# Nanobody variants against the β-strand surface of a lipoprotein

The nanobody covers a surface of its lipoprotein target built mostly from β-strands, bordered by loops and a short stretch of helix. Aromatic and aliphatic side chains lie beside charged ones here, and parts of the target's backbone are open to hydrogen bonding.

Target sequence: MKVNFIYRIFKILFLSVLFFSCSSDLDFDQTKDLKLEPVFVTNLAYFNVPATQLANSGGGQVLFDEQFFDAFKEKFFRDNLIKAELDFEIENTIIRDFTVEILLLDANGQILETDSYSVPAYSGNSNVIKYPTEVFENQRLELLKKTAKLAFFVRMAPGPALDQNSTGSLKLRSGATAYMEIE

Starting nanobody: DVQLVESGGGLVQAGGSLRLSCAASGFTFNEYVMYWGRQAPGKGREWVSGILSGSNYTAYASSVKGRFTISRDNAKNTLYLQMNNLKPEDTALYYCARISGGGFNTVNDPNAHWGQGTQVTVSS

The two are predicted to dock like this:
């Protein structure tokens, strides 16, 4: 699955919502005072790592993934973005602890920000952990506007090795909410 | 076609050093996370080290941390592994891998692209 395709769909949906937000027949004498505050919601990153893919590791393996983050690449979007929220949720059904770090990287690969999440081992009942919303305003928002990639850094805690018969998976879902102001 | 060609392996005494290289072609090297993995006779594949596409950010298996250093030269499309203070348990076929984007790839991911490998043998 190509992450860039998802971000391109986000851009198209963003533009179409702007047209809908302005679909009412407005009095032209009042248009110079019009302030539009559209809100856009989209899926962001997703991954699913089955336990069998971690076979023979025993712990200590570090998993990397990088995904392009071009949702804010367009100048119009960056110039009118006043707030963004990133939401992450993780479901772990593997009997091992994990740490998940999410890194915001600029176009040169420099780390702008790291967000870290603890993921407890599966205990017999499914548990989807919804982490606190990451709110990007002011200076933090400027970091998000510079972000070109997301990197995911997953560390499995030491323990008995997983094998071909191991069950479960580590799943991450995420979404972004963009708050705009157009004058 | 994606091609990954490892070199630099050989026979070395315990405590010695080797530097492995992985020449990459057929894709935009600086856009991909790269791994080193190894496989000893009769054992499964083991992840050794990883490096992000355009940065100095690296990670190592606990068994090699402090002894091995991964690096890349994106201008030359080459991945490196400097291996110091080698031990007999480091004896393995070493291979580099291009990791597919999205959805985390591991040394067991059938969609990852692997080189043919270079043999490292450490005598006691």
């Amino acid at each position: 699955m190509k992450v860039n395709f998802i971000y391109r769909i986000f851009k198209i949906l963003f533009l179409s919502v702007l047209f809908f937000s302005c679909s009412s027949d407005l009095d032209f004498d009042q248009t110079k005072d019009l302030k539009l505050e559209p809100v856009f919601v989209t899926n962001l990153a997703y991954f699913n790592v089955p336990a069998t893919q971690l076979a023979n590791s025993g712990g200590g393996q570090v998993l990397f993934d990088e995904q392009f983050f071009d949702a804010f690449k367009e100048k119009f979007f960056r110039d009118n973005l006043i707030k963004a929220e990133l939401d992450f949720e993780i479901e772990n059904t593997i009997i091992r602890d994990f740490t998940v770090e999410i890194l915001l990287l600029d176009a040169n690969g420099q780390i702008l920000e790291t967000d870290s999440y603890s993921v407890p081992a599966y205990s017999g009942n499914s548990n989807v952990i919804k982490y606190p919303t990451e709110v990007f305003e002011n200076q933090r928002l400027e970091l998000l506007k510079k972000t070109a990639k997301l990197a995911f850094f997953v560390r499995m805690a030491p323990g008995p090795a997983l094998d071909q018969n191991s069950t479960g998976s580590l799943k991450l879902r995420s979404g972004a909410t963009a708050y705009m102001e157009i004058e | 076609d994606v091609q990954l060609v490892e070199s630099g392996g050989g026979l070395v005494q315990a405590g010695g050093s080797l530097r492995l290289s992985c020449a990459a072609s057929g894709f935009t090297f600086n856009e991909y996370v790269m791994y080193w993995g190894r496989q000893a006779p009769g054992k499964g594949r083991e992840w050794v080290s990883g490096i992000l596409s355009g940065s100095n950010y690296t990670a190592y298996a606990s068994s090699v941390k402090g002894r091995f250093t991964i690096s890349r030269d994106n201008a030359k499309n080459t991945l490196y592994l400097q291996m110091n203070n080698l031990k007999p348990e480091d004896t393995a076929l070493y291979y580099c891998a291009r990791i597919s984007g999205g959805g985390f790839n591991t040394v067991n991911d059938p969609n990852a692209h692997w080189g043919q490998g270079t043999q490292v043998t450490v005598s006691s």

All structures and binding effects described here are computed predictions, and none has been measured. Numbering runs sequentially along each chain and follows no antibody scheme. Each variant is made from, and compared with, the best design so far, called the parent.

## Ser53→Asn

Ser53, in the binder's CDR2, hydrogen-bonds through its side chain to target Glu66 and Lys149, and through its backbone to Glu66. With asparagine here, the variant ranks far lower and is dropped.

The nanobody can no longer be placed reliably on the target. Asparagine also forms hydrogen bonds, so the likely problem is geometry: its longer amide may not fit where the small hydroxyl meets both charged side chains.

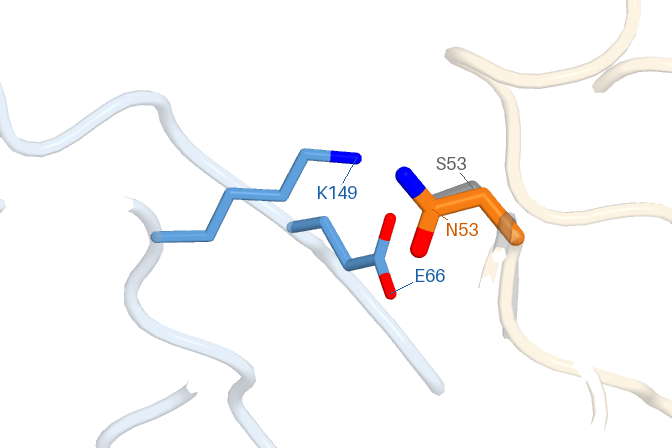
Ser53→Asn laid onto the parent's pose, with the old side chain in gray, the new one in orange and target Glu66 and Lys149 in blue. Throughout, dashed lines are the polar contacts of just the one model drawn; some don't hold up in repeat predictions, and the text doesn't count them.

## Glu31→Phe + Ile51→Phe + Thr58→Tyr + Thr106→Leu

In the parent, Glu31 of CDR1 grazes target Glu66, while Ile51 and Thr58 of CDR2 brush target Phe64. Thr106 of CDR3 rests against target Gln53 and Leu63 and hydrogen-bonds to the Gln53 backbone. The combination ranks far worse, so the parent stays.

No dependable complex is predicted. Leucine lacks the threonine hydroxyl, and three new aromatic rings may crowd the loops, but the effects cannot be separated.

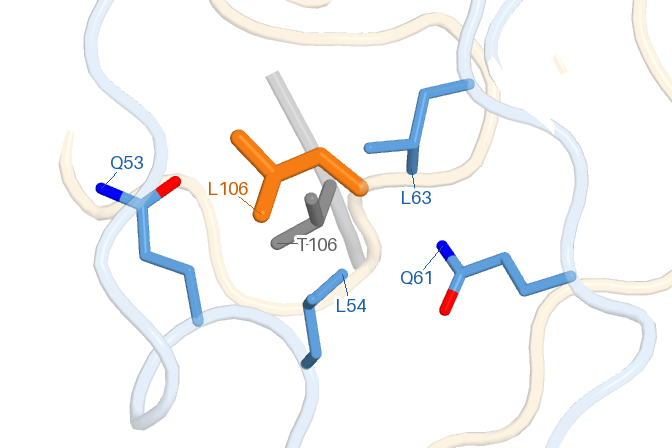
Thr106→Leu superimposed on the parent's pose, near target Gln53, Leu54, Gln61 and Leu63.

## Phe104→Ile

The CDR3 residue Phe104 lies in a largely hydrophobic patch, touching target Phe47, Val49, Leu63, Phe64, Asp65, Phe152 and Val154. The isoleucine variant ranks about level with the parent, which keeps its phenylalanine.

Ile104 holds close contact only with target Val49. The contacts do not explain why so much lost packing costs so little, though a smaller hydrophobic side chain may be enough here.

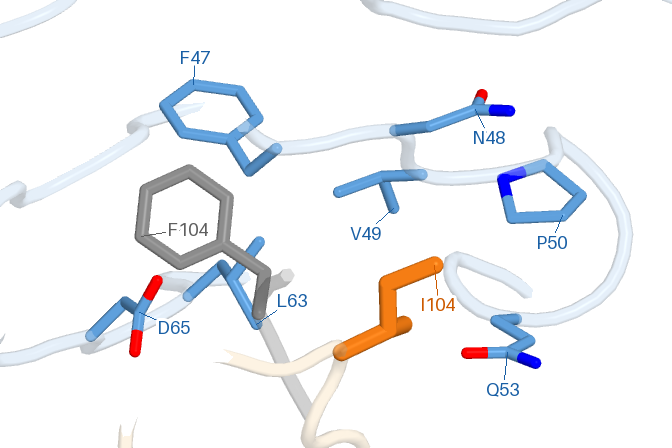
Phe104→Ile, with target residues including Phe47, Val49, Leu63 and Asp65.

## Gly50→Val + Leu52→Tyr + Ser53→Arg + Tyr57→Leu

All four mutations fall in CDR2. Gly50 just reaches target Phe64, and Leu52 sits against target Phe64, Glu66 and Ala151. Ser53 bonds to target Glu66 and Lys149, and Tyr57 leans on target Ile111. This variant ranks far lower and is not kept.

The model finds no convincing placement for it. Losing Ser53 could be sufficient, given the asparagine result, and added bulk at binder positions 50 and 52 may contribute.

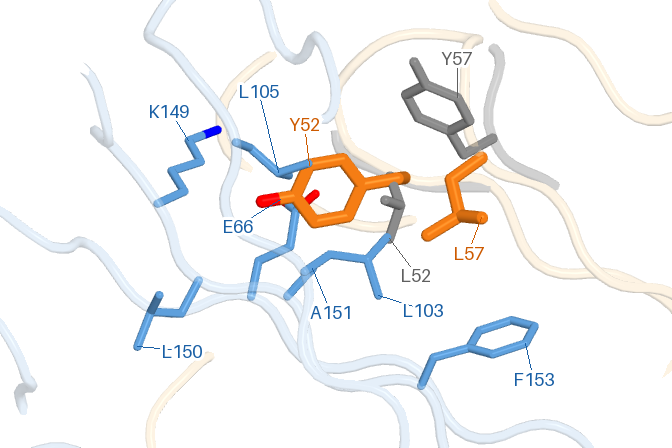
Leu52→Tyr + Tyr57→Leu laid onto the parent's pose, with target Glu66, Leu103, Leu105, Lys149, Ala151 and Phe153.

## Ser53→Glu + Ser55→Leu + Ser100→Arg + Val107→Leu

Apart from Ser53, with its bonds to target Glu66 and Lys149, these binder residues make only glancing contacts. Ser55 in CDR2 meets target Gly109, while Ser100 and Val107 in CDR3 meet target Asp65 and Gln61, respectively. Together the mutations rank far worse, and the parent is unchanged.

The predicted complex is too uncertain to supply new contacts. Glutamate at binder position 53 would put a negative charge beside target Glu66, a plausible penalty, although it is not tested alone.

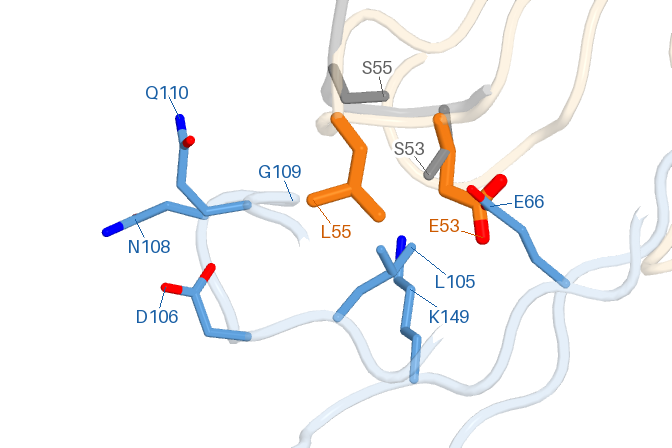
Ser53→Glu + Ser55→Leu overlaid on the parent's pose, with target residues including Glu66, Gly109, Gln110 and Lys149.

## Gly50→Arg

Gly50 of CDR2 has no side chain and makes only faint contact with target Phe64. Arginine ranks far lower, and glycine stays.

This mutation alone leaves the nanobody without a well-defined position on the target. Probably a long, charged side chain has no room beside the target's aromatic ring. A residue with little contact can still matter for the space it leaves.

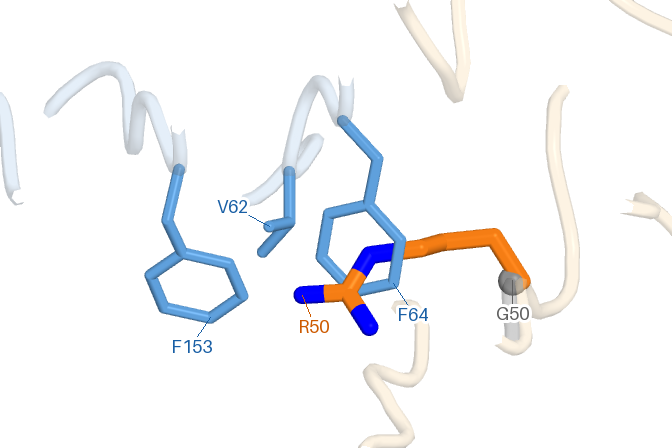
Gly50→Arg laid onto the parent's pose, beside target Val62, Phe64 and Phe153.

## Val33→Ile

Val33 in CDR1 rests on target Phe64 and Glu66. Lengthening it to isoleucine leaves the rank essentially unchanged, and the mutation is not carried forward.

Ile33 keeps those neighbors and also reaches target Asp65. The extra carbon seems to be tolerated, but hydrocarbon contact with an acidic residue probably offers little.

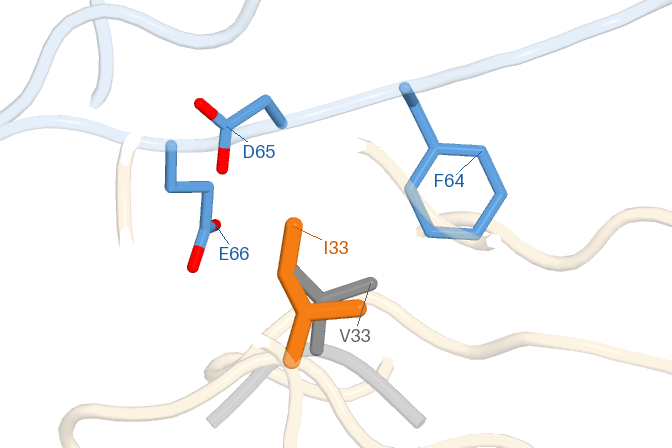
Val33→Ile beside target Phe64, Asp65 and Glu66.

## Phe104→Trp

This mutation enlarges the CDR3 ring that occupies the patch around target Phe47, Val49 and Leu63. The variant ranks about the same as the parent, so Phe104 remains.

Trp104 keeps the old ring's partners except target Phe152. Elsewhere, binder Tyr35 loses its packing and hydrogen bond with target Phe64, and binder Gly103 loses its backbone bond to target Asp65. Taken with the isoleucine result, this suggests that the patch accepts hydrophobic side chains of different sizes without rewarding bulk.

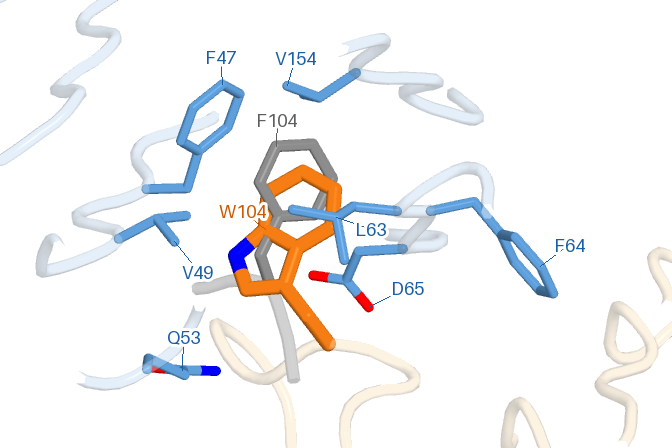
Phe104→Trp among target Phe47, Val49, Leu63, Phe64, Asp65 and Val154.

## Ile51→Phe + Gly101→Ala + Gly102→Glu + Gly103→Ser

Ile51 of CDR2 skims target Phe64. In CDR3, Gly101 lightly contacts target Asp65 and Glu66, and the backbones of Gly102 and Gly103 hydrogen-bond to Asp65. The variant ranks far worse and is set aside.

No reliable docked structure emerges. Glu102 may repel target Asp65, or side chains may distort the glycine-rich turn. Ile51→Phe, also present in an earlier low-ranking combination, could be responsible as well.

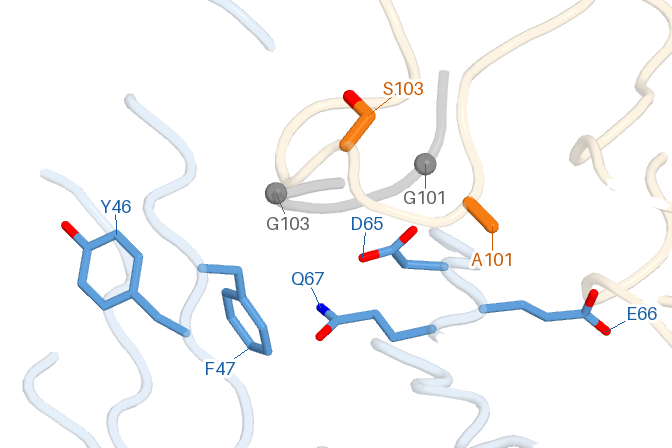
Gly101→Ala + Gly103→Ser superimposed on the parent's pose, with target Tyr46, Phe47, Asp65, Glu66 and Gln67.

## Glu31→Arg + Asn56→Ser + Tyr57→Arg + Gly101→Pro

These mutations span all three CDRs. Glu31 grazes target Glu66, Asn56 has no consistent partner, Tyr57 lies against target Ile111, and Gly101 brushes target Asp65 and Glu66. The variant ranks far higher and becomes the parent, carrying all four mutations forward.

Arg31 now lies against target Phe68. Ser56 hydrogen-bonds to the backbone of target Gly109 and takes over the contact with Ile111. Arg57 forms a salt bridge with target Glu101 and runs along Leu103 and Phe153, although it also approaches the like charge of target Arg155. Pro101 makes only slight contact with target Asp65. Meanwhile, binder Tyr35 loses its hold on target Phe64, and binder Trp47 leaves target Val62.

The new polar contacts in CDR2 plausibly outweigh those losses. Removing an acid near target Glu66 and stiffening CDR3 with proline may also help, but no single mutation can be credited.

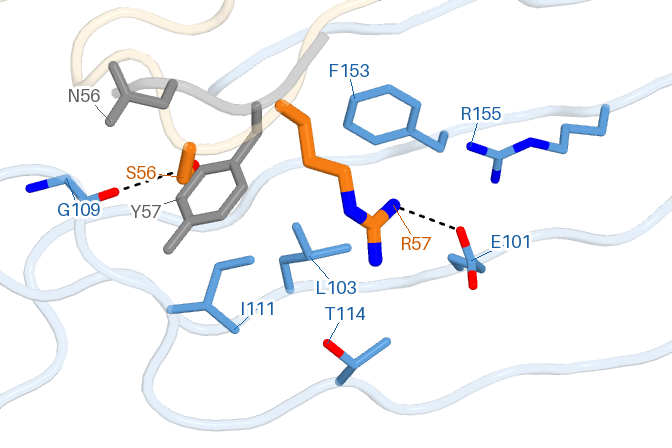
Asn56→Ser + Tyr57→Arg, with target Glu101, Leu103, Gly109, Ile111, Phe153 and Arg155.

## Gly50→Ser + Ile51→Leu + Ser53→Phe + Ser56→Thr

In the new parent's CDR2, Gly50 and Ile51 sit at the fringe of target Phe64. Ser53 bonds to target Glu66 and Lys149, and Ser56 engages target Gly109 and Ile111. This set ranks far lower, and none of it is kept.

The nanobody's placement becomes uncertain. Three of the mutations are chemically modest, whereas Ser53→Phe trades a bonding hydroxyl for a large ring. That makes it the likeliest cause, though the others are not cleared.

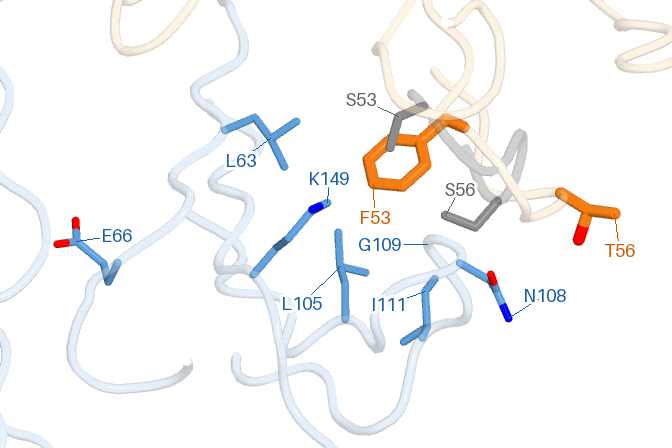
Ser53→Phe + Ser56→Thr, with target residues including Glu66, Gly109, Ile111 and Lys149.

## Asn30→Tyr + Val33→Met + Leu52→Ile + Pro101→Lys

In CDR1, Asn30 just reaches target Lys149, and Val33 rests on target Phe64 and Glu66. Leu52 of CDR2 contacts target Phe64, Glu66, Ala151 and Phe153, and Pro101 of CDR3 grazes target Asp65. The result ranks far worse than the parent and is discarded.

A complex is still predicted. Tyr30 skims target Ala107 and Lys149, Met33 adds target Asp65 to valine's contacts, and Lys101 meets target Phe68. The backbone of binder Arg31 gains a hydrogen bond to target Lys149. Ile52, however, touches only target Leu105 and Phe153. Losing leucine's central packing or proline's rigidity may cost more than the added contacts return, but the contacts alone do not settle it.

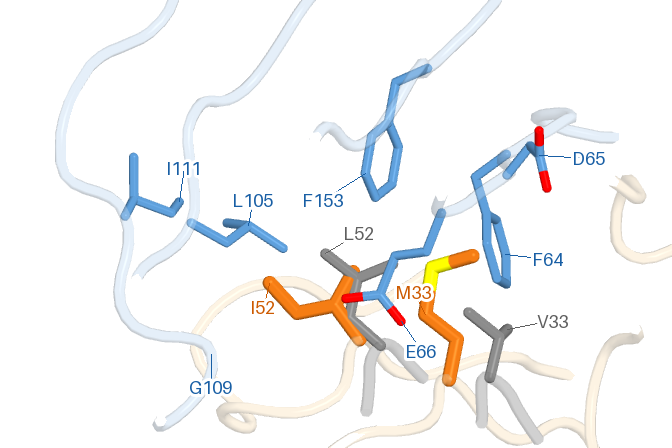
Val33→Met + Leu52→Ile, with target residues including Phe64, Asp65, Glu66, Leu105 and Phe153.

## Arg57→Asn + Phe104→Arg + Thr106→Leu + Asn108→Ala

Binder Arg57 supplies the salt bridge to target Glu101, and Phe104 covers target Phe47, Val49 and Leu63 through Asp65. Further along this parent's CDR3, Thr106 only brushes target Gln53 and Leu63, and Asn108 has no lasting contact. The variant ranks far lower, leaving the parent in place.

No trustworthy arrangement of the two proteins is found. Asparagine cannot keep the salt bridge, and Arg104 would bring charge into a mostly hydrophobic patch. Either could contribute to the drop.

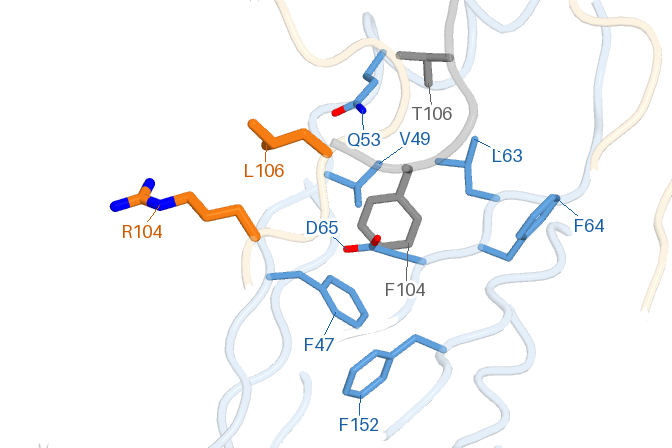
Phe104→Arg + Thr106→Leu laid onto the parent's pose, with target Phe47, Val49, Gln53, Leu63, Phe64 and Asp65.

## Val33→Ala

This mutation shortens the CDR1 side chain that rests on target Phe64 and Glu66. The variant ranks higher and becomes the parent.

Ala33 gives up that packing, and its backbone hydrogen-bonds to target Glu66. Binder Pro101 settles against target Gln67 and Phe68, and binder Asn105 forms a backbone-to-backbone hydrogen bond with target Phe64, while binder Leu52 loses contact with Glu66. The smaller side chain probably lets the loops seat more closely on the target strand, which also fits the lack of gain from isoleucine.

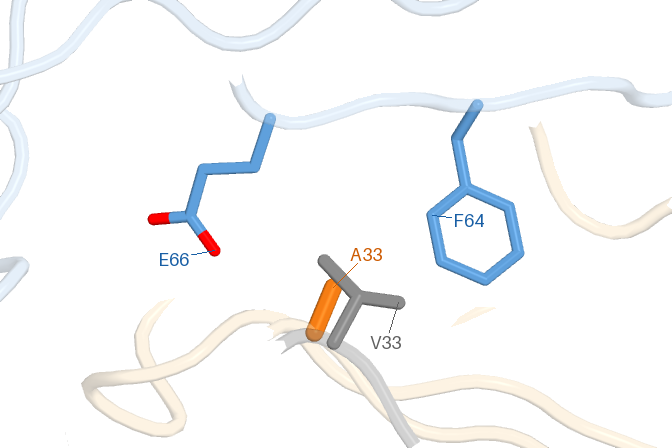
Val33→Ala beside target Phe64 and Glu66.

## Asn108→Ser

In this parent, Asn108 of CDR3 lies against Asn56 in the target's helix. With serine, the variant ranks roughly even, and asparagine is retained.

Ser108 scarcely reaches target Asn56, and binder Thr106 loses a hydrogen bond to target Gln53. These contacts at the rim appear to add little to predicted binding.

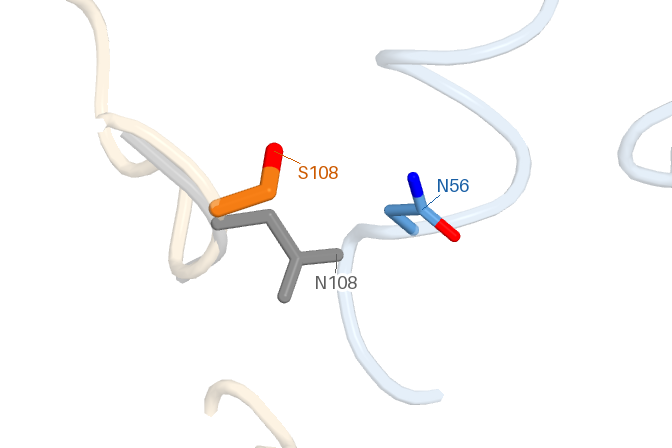
Asn108→Ser next to target Asn56.

## The final design

The best design overall carries Glu31→Arg + Val33→Ala + Asn56→Ser + Tyr57→Arg + Gly101→Pro. It ranks far higher than the starting nanobody, and its interface is predicted with confidence.

Final sequence: DVQLVESGGGLVQAGGSLRLSCAASGFTFNRYAMYWGRQAPGKGREWVSGILSGSSRTAYASSVKGRFTISRDNAKNTLYLQMNNLKPEDTALYYCARISPGGFNTVNDPNAHWGQGTQVTVSS

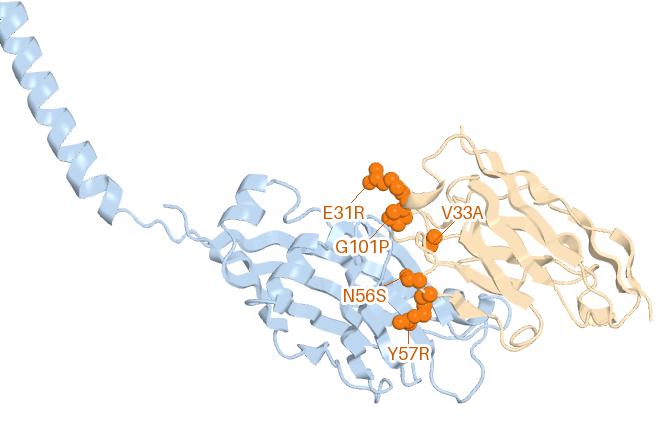
The final complex, with the target in pale blue, the binder in pale orange and the side chains that differ from the start as orange spheres.

## What this target wants from a binder

The predictions favor a binder that brings its backbone close to the target strand running from Val62 to Phe68. The backbones of binder Ala33 and Ser53 bond to target Glu66, that of Gly102 to target Asp65, and that of Asn105 to target Phe64. Single mutations support small binder residues around this center: alanine at 33, glycine at 50 and serine at 53, whose hydroxyl links target Glu66 and Lys149.

Binder position 104 suits a hydrophobic side chain, with phenylalanine, isoleucine and tryptophan ranking alike, and Leu52 covers target Ala151 and Phe153. Four further binder residues are favored as a group: Arg31 and Pro101 against target Phe68, Ser56 at the backbone of target Gly109, and Arg57 paired with target Glu101. At the rim, binder position 108 accepts asparagine or serine.

The predictions argue most directly against arginine at binder position 50 and against replacing Ser53, even with asparagine. More tentatively, since the evidence comes from combinations, they disfavor acidic side chains beside target Asp65 and Glu66, a charge at binder position 104, and changes to Leu52 or the Gly102–Gly103 turn.